# Reviewing a minibinder for ribosomal protein bL17

A phenylalanine on a β-strand is the only aromatic residue in this site on large ribosomal subunit protein bL17 from Halorhodospira halophila. The rest of the site mixes nonpolar and charged strand residues with loops and a helix bearing glutamates.

Target sequence: MRHRKAGRHLNRDNAHRKAMFKNLAAALFREEEIRTTVPKAKELRRVAEPLITLAKEDTTANRRLAFARLRDKEMVTKLFEELGPHFKERPGGYMRILRCGFRKGDGAPMALVQLVDREEAIAARRETEEDAEETAEA

Starting minibinder, 89 residues: GVEEKRKELEEEKEKILEEAREITKEILEMARKGESLDKINKKYEEFFDLYYEYISLVNKLGLGKEYEKFLKEYFEVQKEVVKEREKRR

The predicted pose of the binder on its target:
Amino acid sequence: MRHRKAGRHLNRDNAHRKAMFKNLAAALFREEEIRTTVPKAKELRRVAEPLITLAKEDTTANRRLAFARLRDKEMVTKLFEELGPHFKERPGGYMRILRCGFRKGDGAPMALVQLVDREEAIAARRETEEDAEETAEA
Amino acid sequence: GVEEKRKELEEEKEKILEEAREITKEILEMARKGESLDKINKKYEEFFDLYYEYISLVNKLGLGKEYEKFLKEYFEVQKEVVKEREKRR
């Protein structure tokens, strides 16, 4: 009997799901690496990657579209000023989903979701600092 | 100097890759044997410790494409892990 929902309950469920995924997308853009379930990671890709593609062209219309989906002005700013330019030469595939085990209670498959090529920039910057310290000691 | 440091990094990269491949095989074997999720999850933690080291080394060496090949192998093994878990139903 639970296969049918009364009237507009599906609209409310969709709105809550959309709110959750915009929050996950904002967290991904902020942290650039998050953990969630595999099903949520796959759906997050459908939300987040079009936003990165949109941010490759910095126009008022595109910023407005991104804000309508994210509702987070700081992450819209980061999306257009940092992530879009960063991924400009990449045709797609800005996210990586790595299975990282199972949640204890229910055994749900868990995923590590990352923005690609961002850990490379951070790693290169840190190694430059370490190499400079080694050279100074020598 | 620089050539010696690069050679050391490449050797370390290969050792980490071999160790990560062994852990990936262990995860699949543990799934096939029905080991507890706690034990399997500890092996995933060991894998990701190596994964972050591997990514750092690949970045230092300018070999960004190589970790994609490593991850492709990992993805294929994870498909088998899921299949093994489903068989237990």

All structures and binding changes here are a model's predictions, not measurements.

At the start, binder helix 2 runs from target Phe102 across Cys100, Leu98 and Leu112 to Glu119, while helix 3 lies along target Arg96, Leu98 and Arg99. Each mutant is made from, and compared with, the best design so far, called the working design.

## Ile40Leu/Phe48Trp

With Ile40Leu/Phe48Trp in helix 2, computed binding goes down sharply. Ile40 originally rests against target Phe102, and Phe48 covers target Leu98, Cys100 and Leu112. The mutant cannot be placed reliably. Tryptophan may be too bulky, but neither mutation is tested alone.

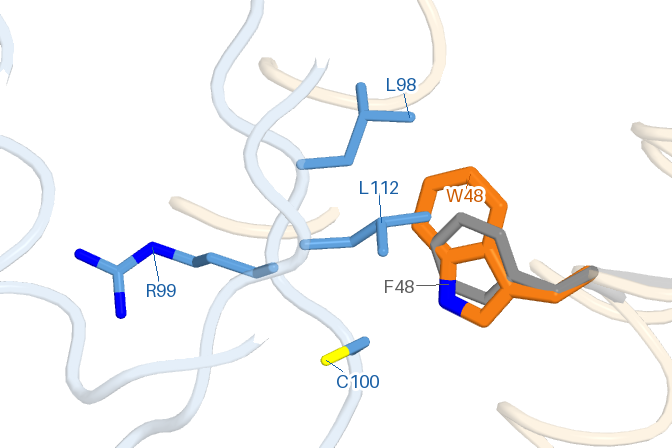
Phe48Trp overlaid on the earlier pose, with the old side chain gray, the new one orange, and target Leu98, Arg99, Cys100 and Leu112 blue. Each close-up shows one of several predicted models, with close polar atoms joined by dashes; only those that persist from model to model count as bonds in the text.

## Leu71Met

Computed binding goes down with Leu71Met in helix 3. Leucine touches target Arg96 and Leu98, whereas methionine keeps only Leu98. Binder Tyr67 gains a hydrogen bond to target Arg96, but binder Val82 leaves target Arg99. Branched leucine probably fills this space better.

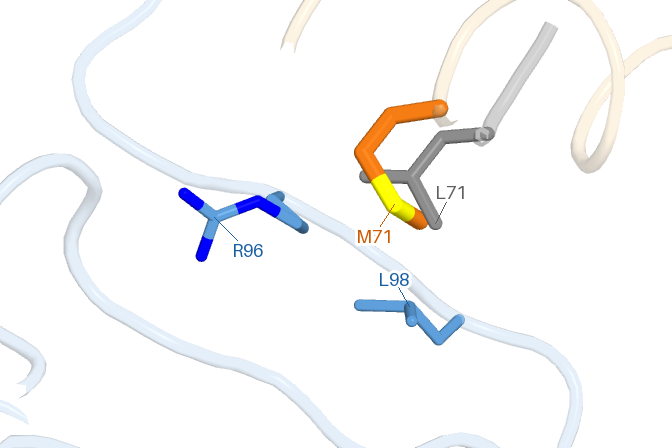
Leu71Met beside target Arg96 and Leu98.

## Asp38Glu/Tyr52Phe

The helix 2 pair Asp38Glu/Tyr52Phe sends computed binding far down. Asp38 only grazes target Lys104, while Tyr52 hydrogen-bonds to target Glu33. Phenylalanine lacks tyrosine's hydroxyl, but with two mutations and no dependable model of the complex, the cause stays open.

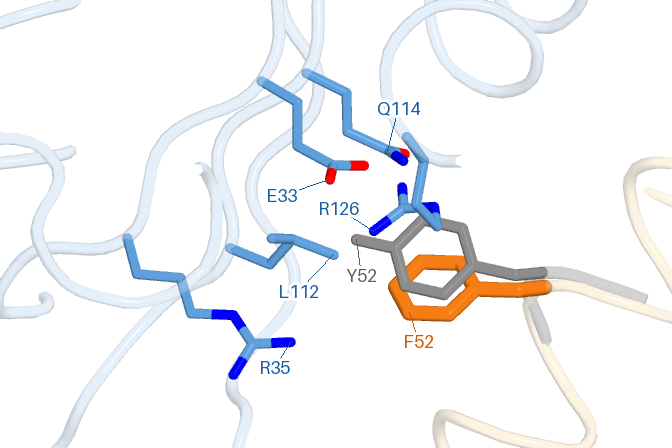
Tyr52Phe near target Glu33, Arg35 and Leu112.

## Arg85Leu

Arg85Leu, late in helix 3, takes computed binding down steeply. Arginine lies against target Phe102, and the mutant has no trustworthy placement. Leucine may lack the reach, or the flat cationic group, that suits an aromatic ring.

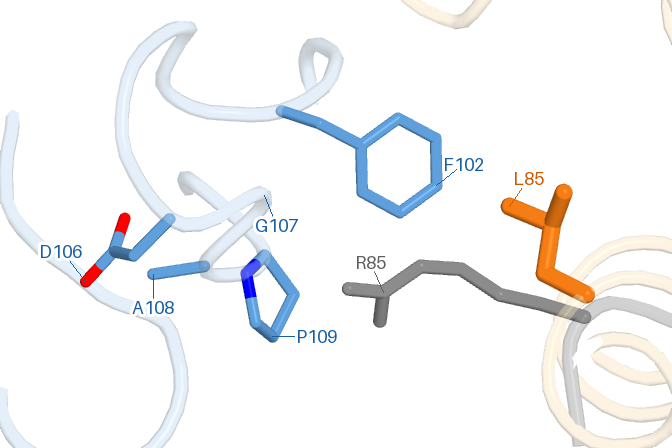
Arg85Leu overlaid on the earlier pose, near target Phe102 and Gly107.

## Asn41Gln

Computed binding goes down a long way with Asn41Gln in helix 2. Asparagine hydrogen-bonds to the backbone of target Phe102. Glutamine offers the same amide one carbon farther out, but the mutant's placement is too uncertain for contacts to explain the drop in this background.

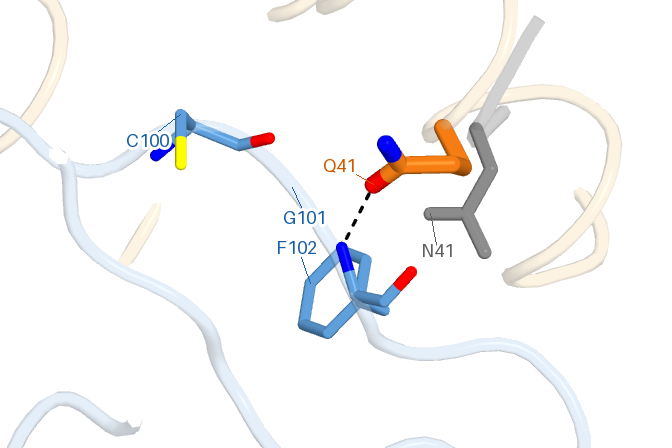
Asn41Gln beside target Cys100, Gly101 and Phe102.

## Phe75Tyr

Phe75Tyr in helix 3 leaves computed binding about level. Phenylalanine touches target Leu98, while the more polar tyrosine makes no lasting contact, suggesting that this ring contributes little. The starting sequence remains the working design.

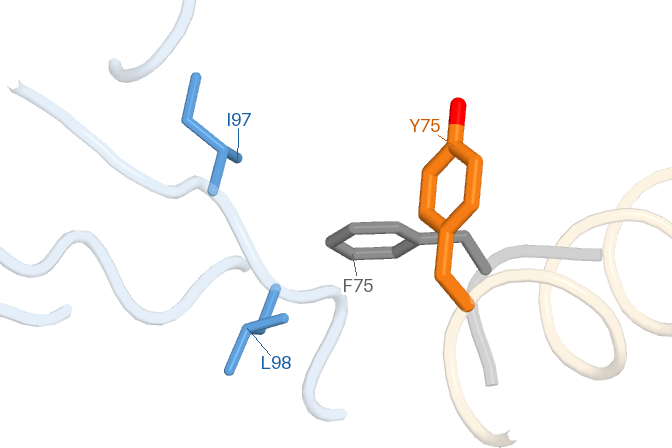
Phe75Tyr near target Ile97 and Leu98.

## Ile55Arg/Glu68Asp

With Ile55Arg/Glu68Asp, computed binding goes up. On helix 2, Arg55 retains isoleucine's contact with target Glu119 and adds a salt bridge to target Glu33, despite nearing the target's positive Arg126. On helix 3, Asp68 brushes target Arg96, where Glu68 had no stable contact. The salt bridge is a plausible cause, though neither mutation is isolated. Both enter the working design.

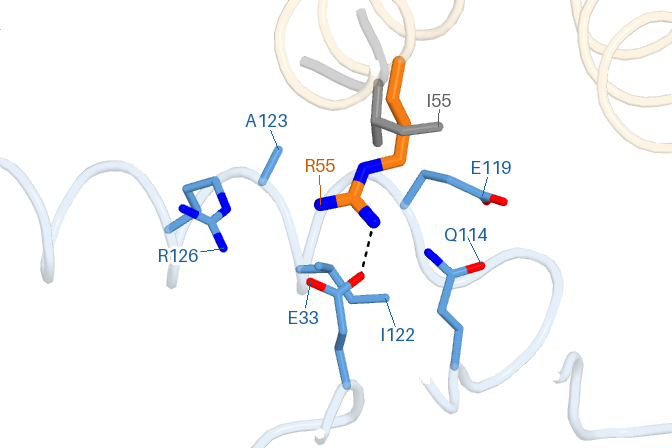
Ile55Arg among target Glu33, Glu119 and Arg126.

## Gln78Lys

Gln78Lys in helix 3 drives computed binding far down. Glutamine sits against target Arg99, and the mutant finds no convincing position. Repulsion between lysine and that arginine is a reasonable guess.

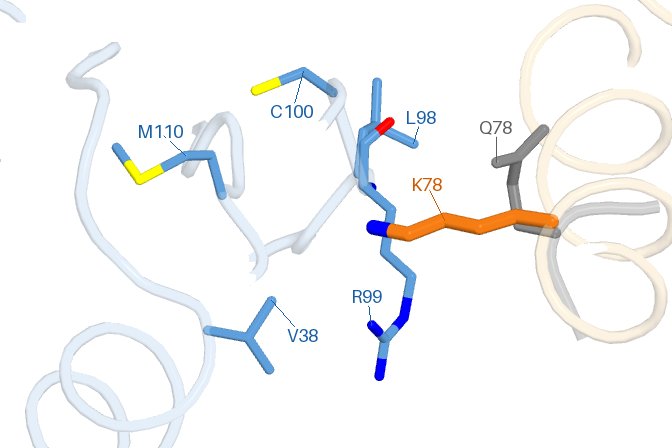
Gln78Lys overlaid on the earlier pose, near target Leu98, Arg99 and Cys100.

## Gly64Lys

Computed binding goes up with Gly64Lys in helix 3, and the mutation is kept. Neither residue touches the target consistently in this comparison, and binder Tyr52 loses its hydrogen bond to target Glu33, so contacts do not explain the gain. Replacing flexible glycine may steady the helix.

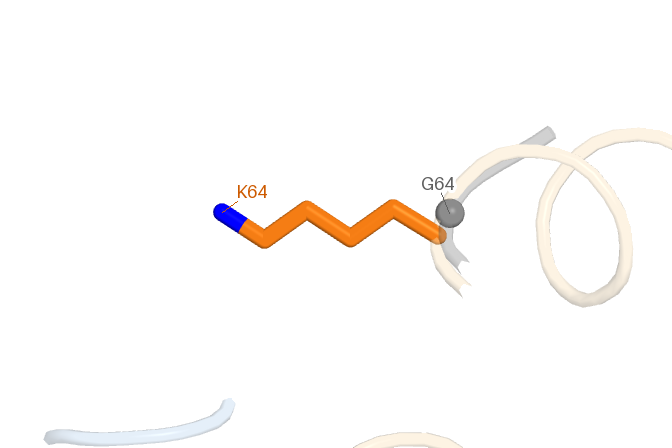
Gly64Lys, with no target residue close enough to draw.

## Tyr67Pro

With Tyr67Pro in helix 3, computed binding goes down heavily. Tyrosine's contact with target Glu119 disappears, although binder Tyr52 regains target Glu33. Losing the ring probably matters, and proline may also distort the helix.

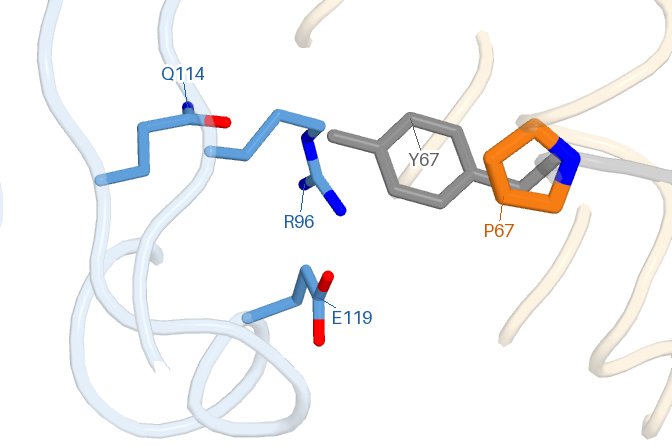
Tyr67Pro with target Arg96, Gln114 and Glu119.

## Phe75Met

Phe75Met in helix 3 moves computed binding up and joins the working design. Both side chains touch target Arg96 and Leu98. Binder Tyr67 gains a hydrogen bond to target Glu119, while binder Asp68 approaches the like-charged target Asp117. Flexible, nonpolar methionine may let the helix settle better than either aromatic residue does.

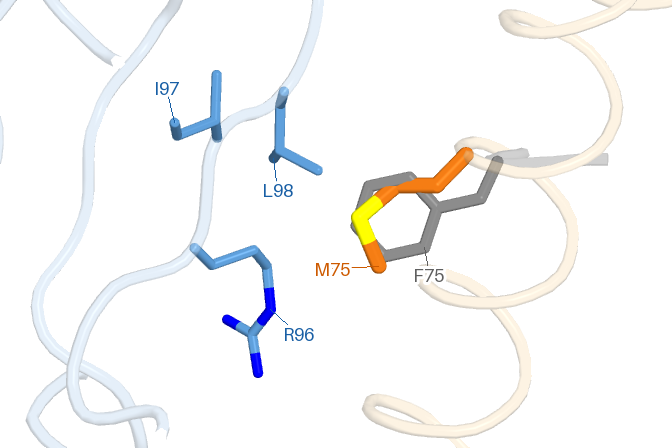
Phe75Met beside target Arg96, Ile97 and Leu98.

## Tyr74Phe

Computed binding goes down when helix 3 carries Tyr74Phe. The ring still meets target Leu98, but the hydrogen bond to the backbone of target Arg99 is gone. Added packing by binder Phe48 and Tyr52 apparently cannot make up for the hydroxyl.

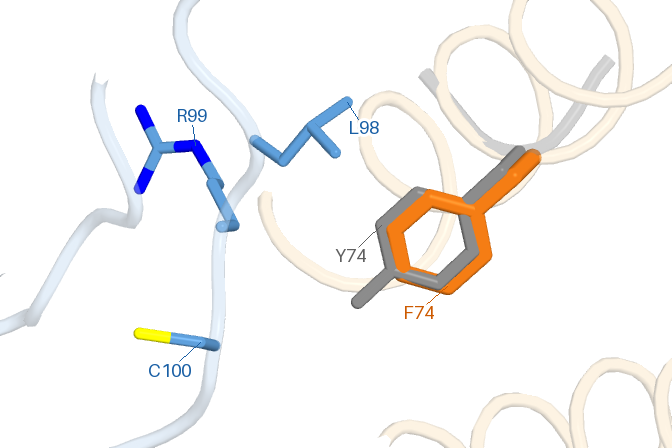
Tyr74Phe beside target Leu98, Arg99 and Cys100.

## Tyr52Phe/Arg55Lys

Tyr52Phe/Arg55Lys in helix 2 brings computed binding down sharply. Position 52 trades a hydrogen bond to target Arg35 for nonpolar contact with target Leu112. Lys55 preserves both the salt bridge to target Glu33 and the contact with target Glu119. The missing hydroxyl, lysine's smaller charged group, or both could be responsible.

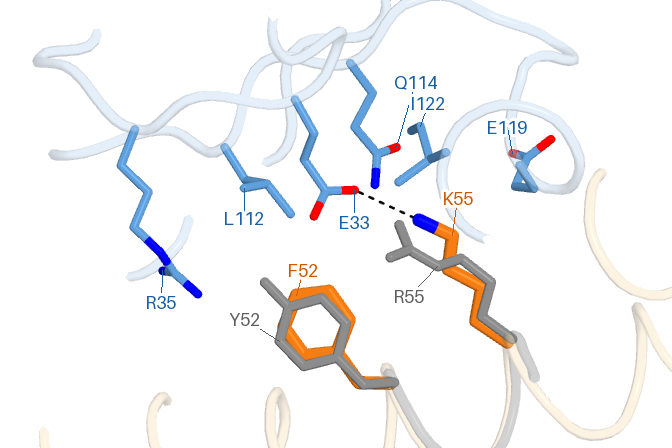
Tyr52Phe/Arg55Lys near target Glu33, Arg35, Leu112 and Glu119.

## Phe48Asn

With Phe48Asn in helix 2, computed binding goes down. Phenylalanine covers target Cys100 and Leu112, whereas asparagine only skims target Arg35 and Cys100. Binder Tyr67 also loses its hydrogen bond, and binder Tyr51 replaces Tyr74 against target Leu98. A small polar residue probably covers this nonpolar patch poorly.

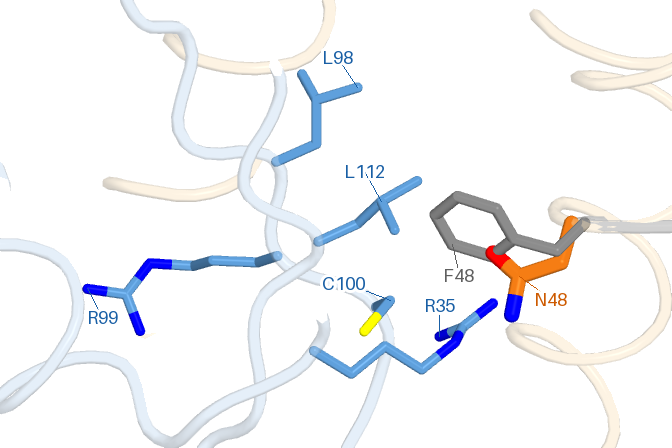
Phe48Asn near target Arg35, Cys100 and Leu112.

## Tyr67Asp

Computed binding goes far down with Tyr67Asp in helix 3. Tyrosine both leans on and hydrogen-bonds to target Glu119, while aspartate holds no contact. Among other shifts, binder Arg55 loses its salt bridge and binder Asn59 leaves target Glu120. As with proline, the missing ring is a likely cause, perhaps compounded here by repulsion from the acidic surface.

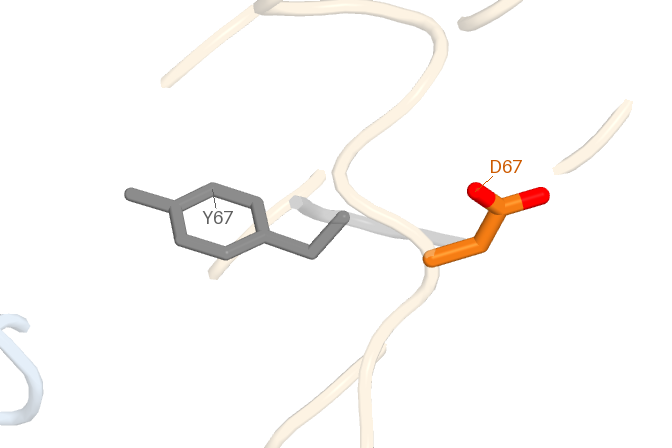
Tyr67Asp with the earlier binder overlaid on the new pose and no target residue close enough to draw.

## Asn41Gln/Tyr52Phe

Asn41Gln/Tyr52Phe in helix 2 leaves computed binding essentially unchanged and is not adopted. Gln41 keeps the hydrogen bond to the backbone of target Phe102, though not the packing, and Phe52 exchanges target Arg35 for Leu112. Both mutations appeared in large losses earlier, so their effects seem to depend on the surrounding sequence. That casts suspicion on Arg55Lys in the earlier pair, without isolating it.

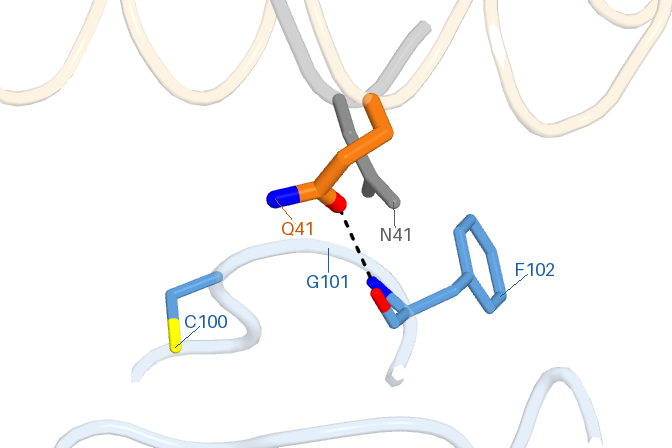
Asn41Gln with target Cys100, Gly101 and Phe102.

## Ile55Arg/Gly64Lys/Glu68Asp/Phe75Met

The best design overall carries these four mutations, with computed binding far above the start and a confidently predicted interface.

Final sequence: GVEEKRKELEEEKEKILEEAREITKEILEMARKGESLDKINKKYEEFFDLYYEYRSLVNKLGLKKEYDKFLKEYMEVQKEVVKEREKRR

In this complex, binder Lys64 forms a salt bridge with target Asp117, and binder Asp68 forms one with target Arg96. Neither bridge appears when its mutation is first introduced.

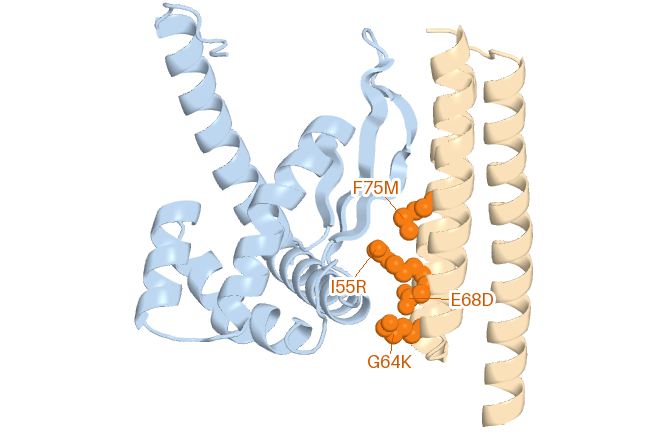
The final complex, with the target pale blue, the binder pale orange and the mutated side chains as orange spheres.

## What this target wants

Around target Phe102, the predictions favor keeping binder Leu37, Ile40 and Arg85, with an amide at binder position 41 to bond to the backbone. Asparagine is the safer choice there.

Across target Leu98, Cys100 and Leu112, they favor nonpolar cover from binder Phe48, Leu71 and Met75. Target Arg99 is best met by the hydroxyl of binder Tyr74 at its backbone, with neutral Gln78 alongside.

Near target Glu33, Asp117 and Glu119, they favor binder Tyr67 and Lys64, plus Arg55 and Asp68, which were introduced only as a pair. The hydroxyl of binder Tyr52 appears dispensable in at least one combination.

The binder changes to avoid, on these predictions, are proline or aspartate at 67, lysine at 78, leucine at 85, asparagine at 48, methionine at 71 and phenylalanine at 74. Tryptophan at 48 and lysine at 55 remain suspect, having appeared only in double mutants.